# An antibody Fv at the aromatic pocket of a peptidylprolyl isomerase

A tryptophan on a helix, set among tyrosines and phenylalanines, marked the site on this peptidylprolyl isomerase where an antibody Fv was modelled. Nothing was tested at the bench, so all structures and effects on binding described here are a model's predictions.

Target sequence: MGVTKKTLSPGSGAQPKPGDTVTIEYTGYLKDPSKPDGKGQKFDSSVGRGDFVVKIGVGQVIKGWDEGVTQMKVGEKATLDISSDYAYGSKGFTGHIPPNADLIFDVQLKNVK

Starting Fv: VH: QVQLQESGPGLVKPSETLSLTCTVSGFSMDGLFIHWVRQAPGKGLEWLGVISVEGTTAYNTPFTSRLTISVDTSKNQFSLKLSSVTAADTAVYYCARMTFGFFDHWGQGTLVTVSS VL: EIVLTQSPDFQSVTPKEKVTITCRASQSVGLDLHWYQQKPDQSPKLLIKHADFLESGIPSRFSGSGSGTDFTLTINSLEAEDAATYYCQQADGKAPTFGQGTKLEIK

A model of the two together, with the target as the first chain:
């Protein structure tokens, strides 16, 4: 179905446009409806390792990020609930994400330039 | 600081089992996936497999019958065993962490020579 | 399995000149194509992620381009320290794969 953004803490800064460079802190989980907030197995996180820097809105990341992060403002913390077709689809990501997995990301947009 | 360090014997006899460890420091094991990649002398990089901290693995197809990757979370260690080695298994072995499809952290590598 | 084929396998190059290395994927990988530099006796070092995004700390003389199946790494004014082997890598398929490598030597 795509991506649903739930704001956890509002931001007040710039909103990224496609092609902008964003700085993101994130934690990714396999979606598991039986778990609190739908957060199943963690599969990756930038916490404690350094923020993730990438161009947004141009296909360098999964579609759920391209559409979800471009709705955020700098400083915002949000949860992105992402259907598999906006993530890794039927291919999955060998050893990391099974085929047809829905994902939950906690994200904080730290900077846009 | 994220650090990955491979260790193991430098010499293994043909038909025996190659055993290596990868020690992780500087970050939480939670949510970590460790990949093993090797490089024969003068050759390119070859992906061997991956393991999660929960022990879920995926192996490159040519290695499925000989390769075992495991984890010991109490020691912050991942292990690789490759059975029935031949000279073709002589290589530098790396452990590495992948983020969004690219390897952003590599160990220093350890050379294993298979010699009769 | 996605096969990555680099060209050339080897090139002897003059400092200050432009160097172009190509990587061709056997099927589309979108923008999921990354470049590494490896010097003798060292681990690979990430240069460029997602086709064209330069990793922090990498000199601006390095650039990447391409999408789908055809990708290019460019060094716009080669320096002696750039003598190394370069690899492309993808993980858009079931398993990560690497190109066979391109070795650059300085004349």

Binder residues carry the label VH or VL, and unlabelled residues belong to the target. Numbering runs sequentially along each chain and follows no antibody scheme.

At the start, VH F100 in CDR-H3 lay against that tryptophan, W65, along with Y26 and F52. VH F33 and VH H35 met the target loop running from K91 to H96, while CDR-L2 covered the strand from V53 to K55 and nearby Q60. A script chose the substitutions, making each design from the best so far, called the reference.

## CDR-L1 and the loop around Q60

The first design carried VL D32N, and predicted binding improved. Neither side chain at this CDR-L1 position held a steady contact with the target. Elsewhere, VL A91 settled against F93 and VL G93 formed a backbone-to-backbone hydrogen bond with T94, so removing the charge may have acted indirectly through CDR-L3. This design became the reference.

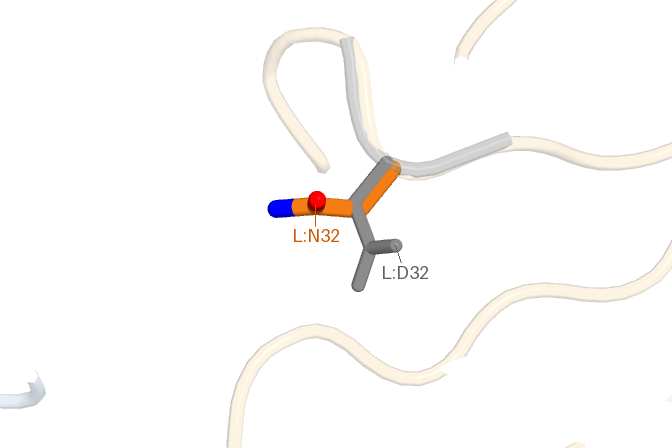
VL D32N, with the old side chain gray and the new one orange; target residues, blue in the close-ups, are too distant to appear here. Dashes in these pictures mark polar contacts in a single prediction; the text goes by what most predictions agree on, which may be fewer bonds.

Pairing VH H105E with VL L31H gave a design that came out behind in the prediction. VH position 105, in CDR-H3, had no lasting target contact in either form. VL L31 had rested on G59 and Q60, whereas histidine only grazed V58 and G59. Poorer packing was a plausible cause, though the added VH charge could not be excluded.

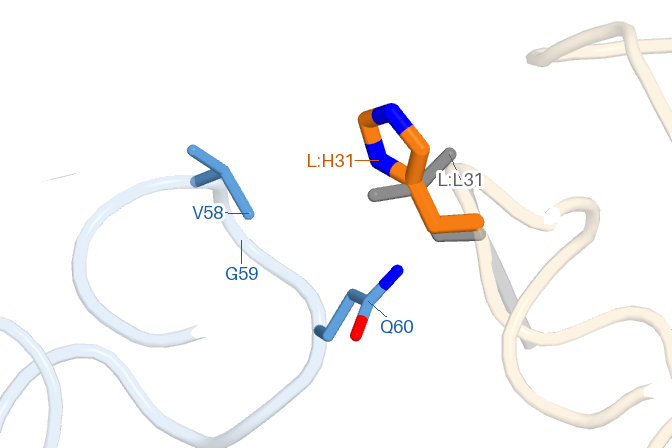
VL L31H beside target V58, G59 and Q60.

## The aromatic pocket and its rim

The predicted effect of VH H35L with VH F100M was negative. Leucine could not reproduce the hydrogen bond from VH H35 to H96. Methionine still reached Y26, F52 and W65, but offered those aromatic residues no ring to pack against. VH T56 gained contact with G95, while VH F33 left F43, VH M98 left H96 and the VL G93 bond to T94 disappeared. Either substitution could have been responsible.

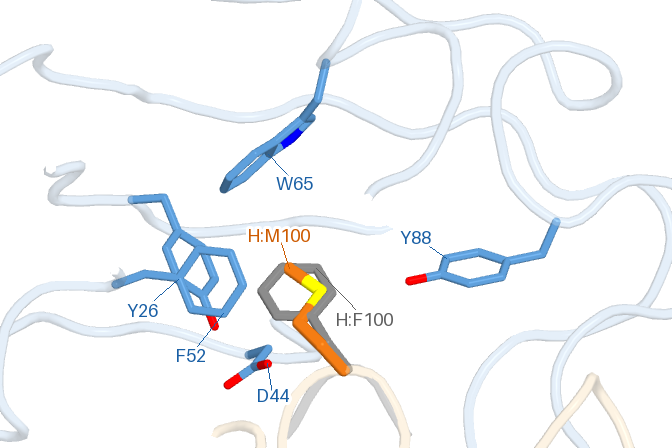
VH F100M among target Y26, D44, F52, W65 and Y88.

With VH F33H and VH G101M, the modelled interface improved. In CDR-H1, VH F33 had lain against F43, G95 and H96. Histidine kept the packing on F43 and H96, and its polar ring added hydrogen bonds to the backbones of F43 and G95. In CDR-H3, glycine had only brushed F93, whereas methionine laid a flexible, nonpolar chain against both Y88 and F93. VL H50 also gained contact with V54, although VL G93 lost its bond to T94. Both substitutions made chemical sense and entered the reference together, their shares unresolved.

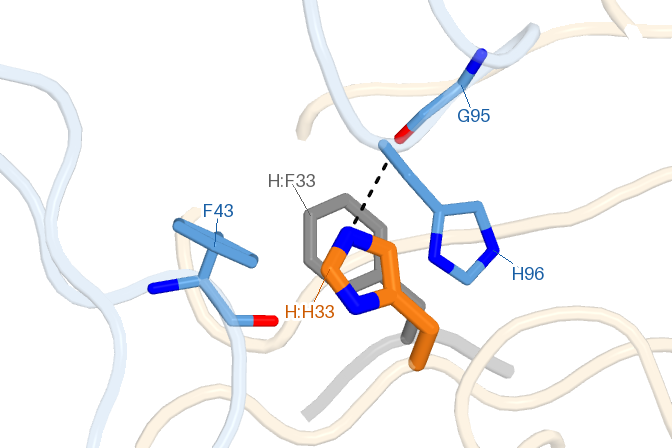
VH F33H with target F43, G95 and H96.

Two CDR-H2 substitutions, VH E54L and VH A58L, reduced predicted binding. VH L54 still touched Q41 but could not make the glutamate's hydrogen bond to it. VH L58 remained as marginal to T94 and G95 as alanine had been. Packing of VH M98 on H96 and of VL H50 on V54 also lapsed. The design seemed to give up a polar contact without gaining useful nonpolar ones.

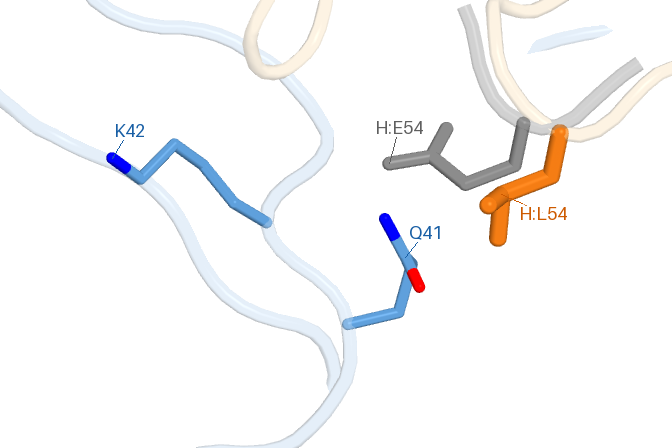
VH E54L next to target Q41 and K42.

VH M101P together with VL K94E came out far behind in the prediction. Proline lost the methionine's contacts with Y88 and F93, and neighbouring VH F100 exchanged Y26 and F52 for Y88, F93 and H96. In CDR-L3, lysine had only skimmed T94, and glutamate made similarly faint contact with K91, F93 and T94. The shift suggested that proline's constrained backbone had reshaped CDR-H3, although the pair did not isolate it.

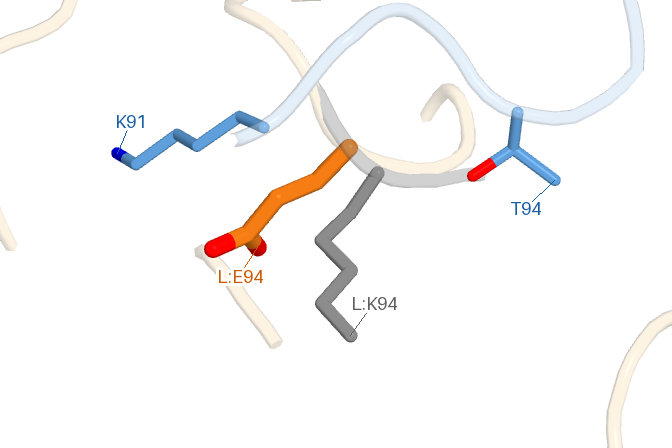
VL K94E near target K91 and T94.

## The VL side of the interface

The modelled interface deteriorated under VL L31Y and VL G93S. Tyrosine covered G59 and Q60, as leucine had. Serine pressed against K91, where glycine had only lightly met F93 and T94, and the salt bridge from VL D92 to K91 was lost. Disturbing that charge pair may have been the cost, though the larger ring could also have contributed.

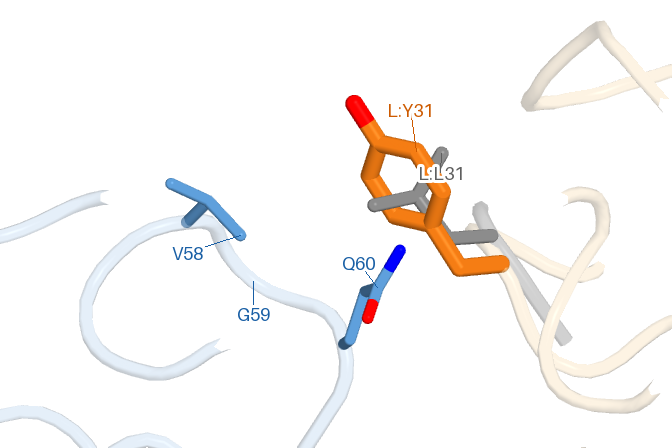
VL L31Y alongside target V58, G59 and Q60.

VL F53L, made alone in CDR-L2, left predicted binding essentially unchanged. Phenylalanine had spanned T21, V53, V54 and K55, while leucine kept only V54. A smaller hydrophobic side chain was apparently enough on this strand surface. With nothing gained, the reference retained phenylalanine.

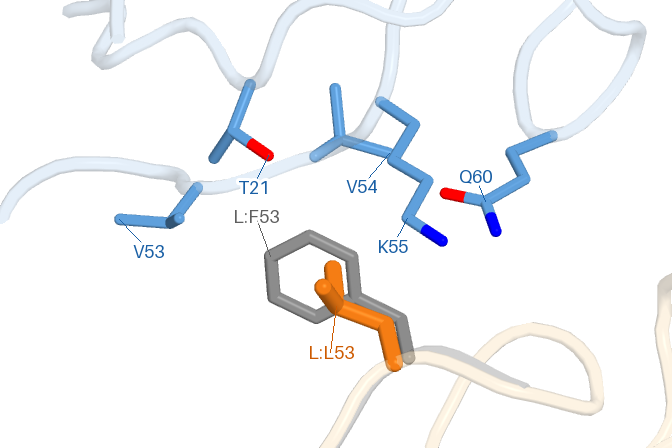
VL F53L with target T21, V53, V54, K55 and Q60.

Combining VH T99Y with VL F53Y sharply reduced predicted binding. VH T99 had made only glancing contact with Y26 and D44, whereas tyrosine packed against Y26, S46 and F52 and hydrogen-bonded to the G50 backbone. VL Y53 kept T21 and V53 but let go of V54 and K55. VL H50 gained F52 and lost its bond to the Q60 backbone. Extra bulk at the pocket may have displaced the Fv, a reminder that new contacts need not mean a better fit.

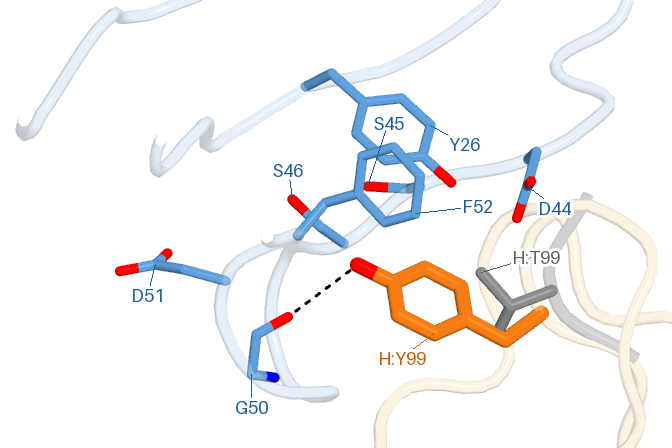
VH T99Y amid target residues including Y26, D44, S46, G50 and F52.

## Around T94, G95 and H96

The single substitution VH V50Y had a strongly negative predicted effect. This CDR-H2 valine had sat at the very edge of contact with T94, G95 and H96. Tyrosine packed against G95 and H96 and hydrogen-bonded to the G95 backbone. Farther away, VH V2 gained contact with R49, but VH S28 lost its backbone bond to R49 and VL H50 left V54. The large ring may have been accommodated at the expense of the wider interface.

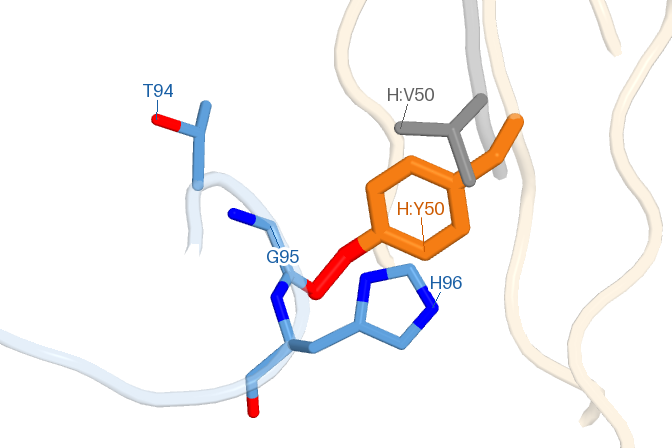
VH V50Y facing target T94, G95 and H96.

A design with VL K94E and VL A95P, both in CDR-L3, came out ahead in the prediction. Glutamate packed against T94, which lysine had scarcely reached. Proline made no steady contact, and alanine had only brushed T94. Beyond the loop, framework residue VH W47 met T94, and VH T99 formed hydrogen bonds to Y26 and D44. Proline may have held CDR-L3 in a shape that seated both chains better, but its role was not isolated. The result also pointed to VH M101P as the likelier problem in the earlier pairing with VL K94E. Both CDR-L3 substitutions were carried into the reference.

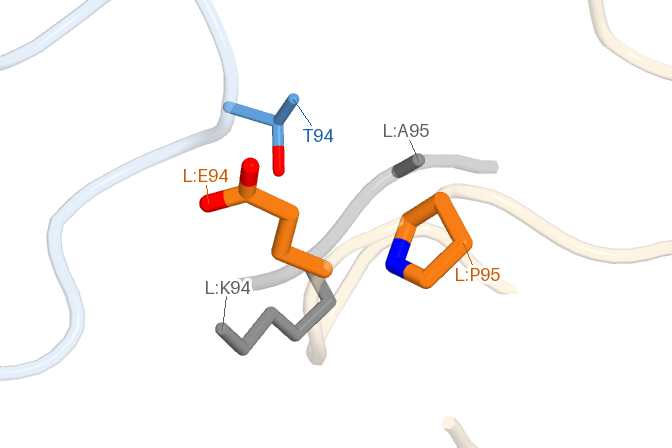
VL K94E and VL A95P with target T94.

## CDR-H1 and the VL contacts near Q60

Predicted binding stayed about level after VH M29L. Methionine and leucine alike made only fleeting contact with R49, so this conservative CDR-H1 exchange offered the target little that was new. It was not adopted.

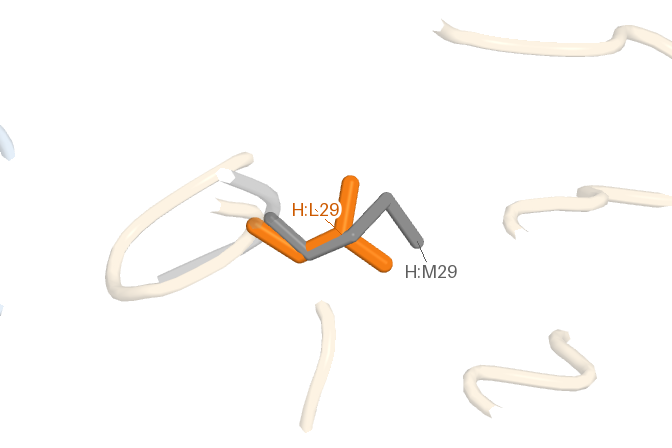
VH M29L, with no target residue near enough to be drawn.

When VH H33F was joined by VL F53N, the modelled interface deteriorated badly. The restored VH phenylalanine packed against F43, G95 and H96 but could not supply histidine's hydrogen bonds to the target backbone. VL N53 bonded to Q60 and abandoned the packing on T21 and V53 to K55. VH D104 gained a salt bridge to R49, yet the backbone bonds from VH S28 and VH D30 to R49 were lost, as was the bond from VL K49 to the V53 backbone. Both substitutions plausibly contributed.

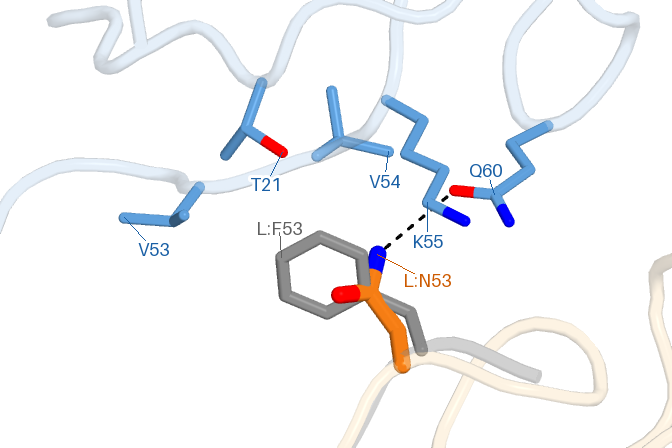
VL F53N beside target T21, V53, V54, K55 and Q60.

VH H33N with VL L31F greatly reduced predicted binding. Asparagine touched and hydrogen-bonded to H96 but no longer engaged F43 or G95, suggesting that polarity alone could not replace histidine's reach and shape. VL F31 held Q60 and lost G59. At T94, a new hydrogen bond from VL E94 came with the loss of packing by VL P96. The two substitutions' effects could not be separated.

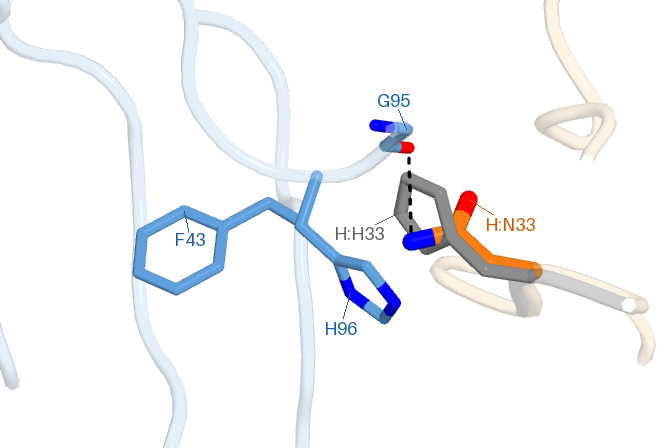
VH H33N near target F43, G95 and H96.

The charge reversal VL D52K put the design far behind in the prediction. The CDR-L2 aspartate had formed a salt bridge with K55 and a hydrogen bond with Q60. With lysine there, the Fv could not be placed reliably, so its new contacts were unknown. Repulsion from K55 in place of attraction was the natural inference.

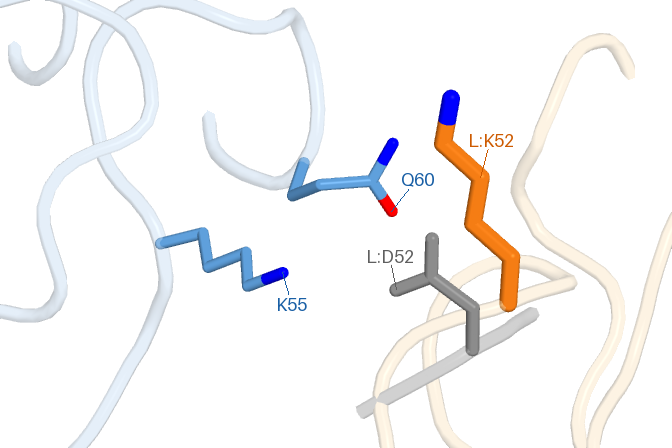
VL D52K with target K55 and Q60.

## CDR-H2 and the loops it faced

For VH V50T with VH E54I, the predicted effect was strongly negative. Threonine, much like valine, only skirted T94 and H96. Isoleucine lay against Q41 without a hydrogen bond, as leucine had earlier. VH T99 lost its bonds to Y26 and D44, and VH S28 its backbone bond to R49. The missing Q41 bond and the new hydroxyl at VH position 50 were both possible causes.

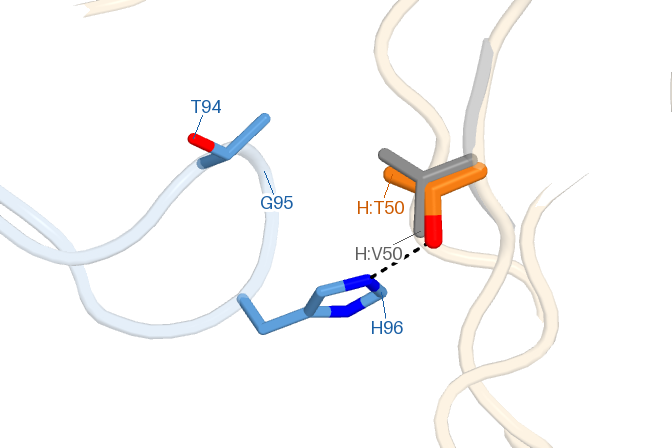
VH V50T next to target T94, G95 and H96.

VH V50I on its own caused a steep drop in predicted binding. Isoleucine packed against G95 and H96, which valine had hardly touched, but VH S28 and VH D30 lost their backbone bonds to R49 and VH T99 lost its bond to Y26. As with tyrosine, closer contact here coincided with distant losses, suggesting that even one more methylene could shift how the Fv sat.

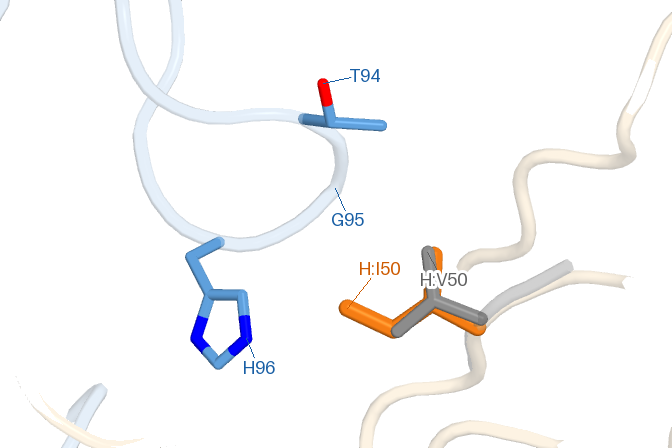
VH V50I alongside target T94, G95 and H96.

## The whole interface

The best design was the reference established by VL K94E and VL A95P, which also carried VL D32N, VH F33H and VH G101M. It came out far ahead of the starting Fv in the prediction, with a confidently modelled interface.

Final Fv: VH: QVQLQESGPGLVKPSETLSLTCTVSGFSMDGLHIHWVRQAPGKGLEWLGVISVEGTTAYNTPFTSRLTISVDTSKNQFSLKLSSVTAADTAVYYCARMTFMFFDHWGQGTLVTVSS VL: EIVLTQSPDFQSVTPKEKVTITCRASQSVGLNLHWYQQKPDQSPKLLIKHADFLESGIPSRFSGSGSGTDFTLTINSLEAEDAATYYCQQADGEPPTFGQGTKLEIK

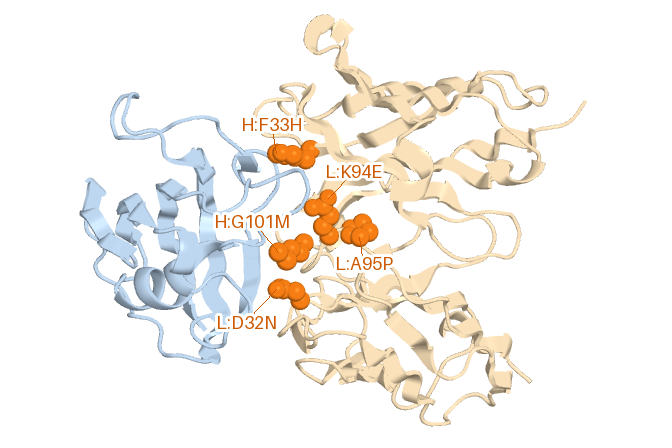
The final complex, with the target pale blue, the binder pale orange and the side chains that differ from the start as orange spheres.

At the centre, the predictions favored a hydrophobic CDR-H3: aromatic VH F100 against Y26, F52 and W65, and flexible VH M101 against Y88 and F93, with small, polar VH T99 bonding to Y26 and D44. Around the rim they favored hydrogen-bonding side chains, namely VH H33 for the F43 and G95 backbones, VH H35 for H96 and VH E54 for Q41.

On the VL side, the clearest preference was for acidic VL D52 opposite K55. The favored designs also kept VL D92 paired with K91, leucine at VL 31 and neutral asparagine at VL 32, and the best added VL E94 with VL P95 near T94. Either phenylalanine or leucine served at VL 53.

Single substitutions argued most directly against a positive charge at VL 52 and against enlarging VH V50. Proline at VH 101, tyrosine at VH 99, nonpolar residues at VH 54, rings at VL 31 and polar groups at VL 53 were also disfavored, less certainly because each came with a second substitution. Overall, the predictions favored local gains that left the wider network of hydrogen bonds largely intact.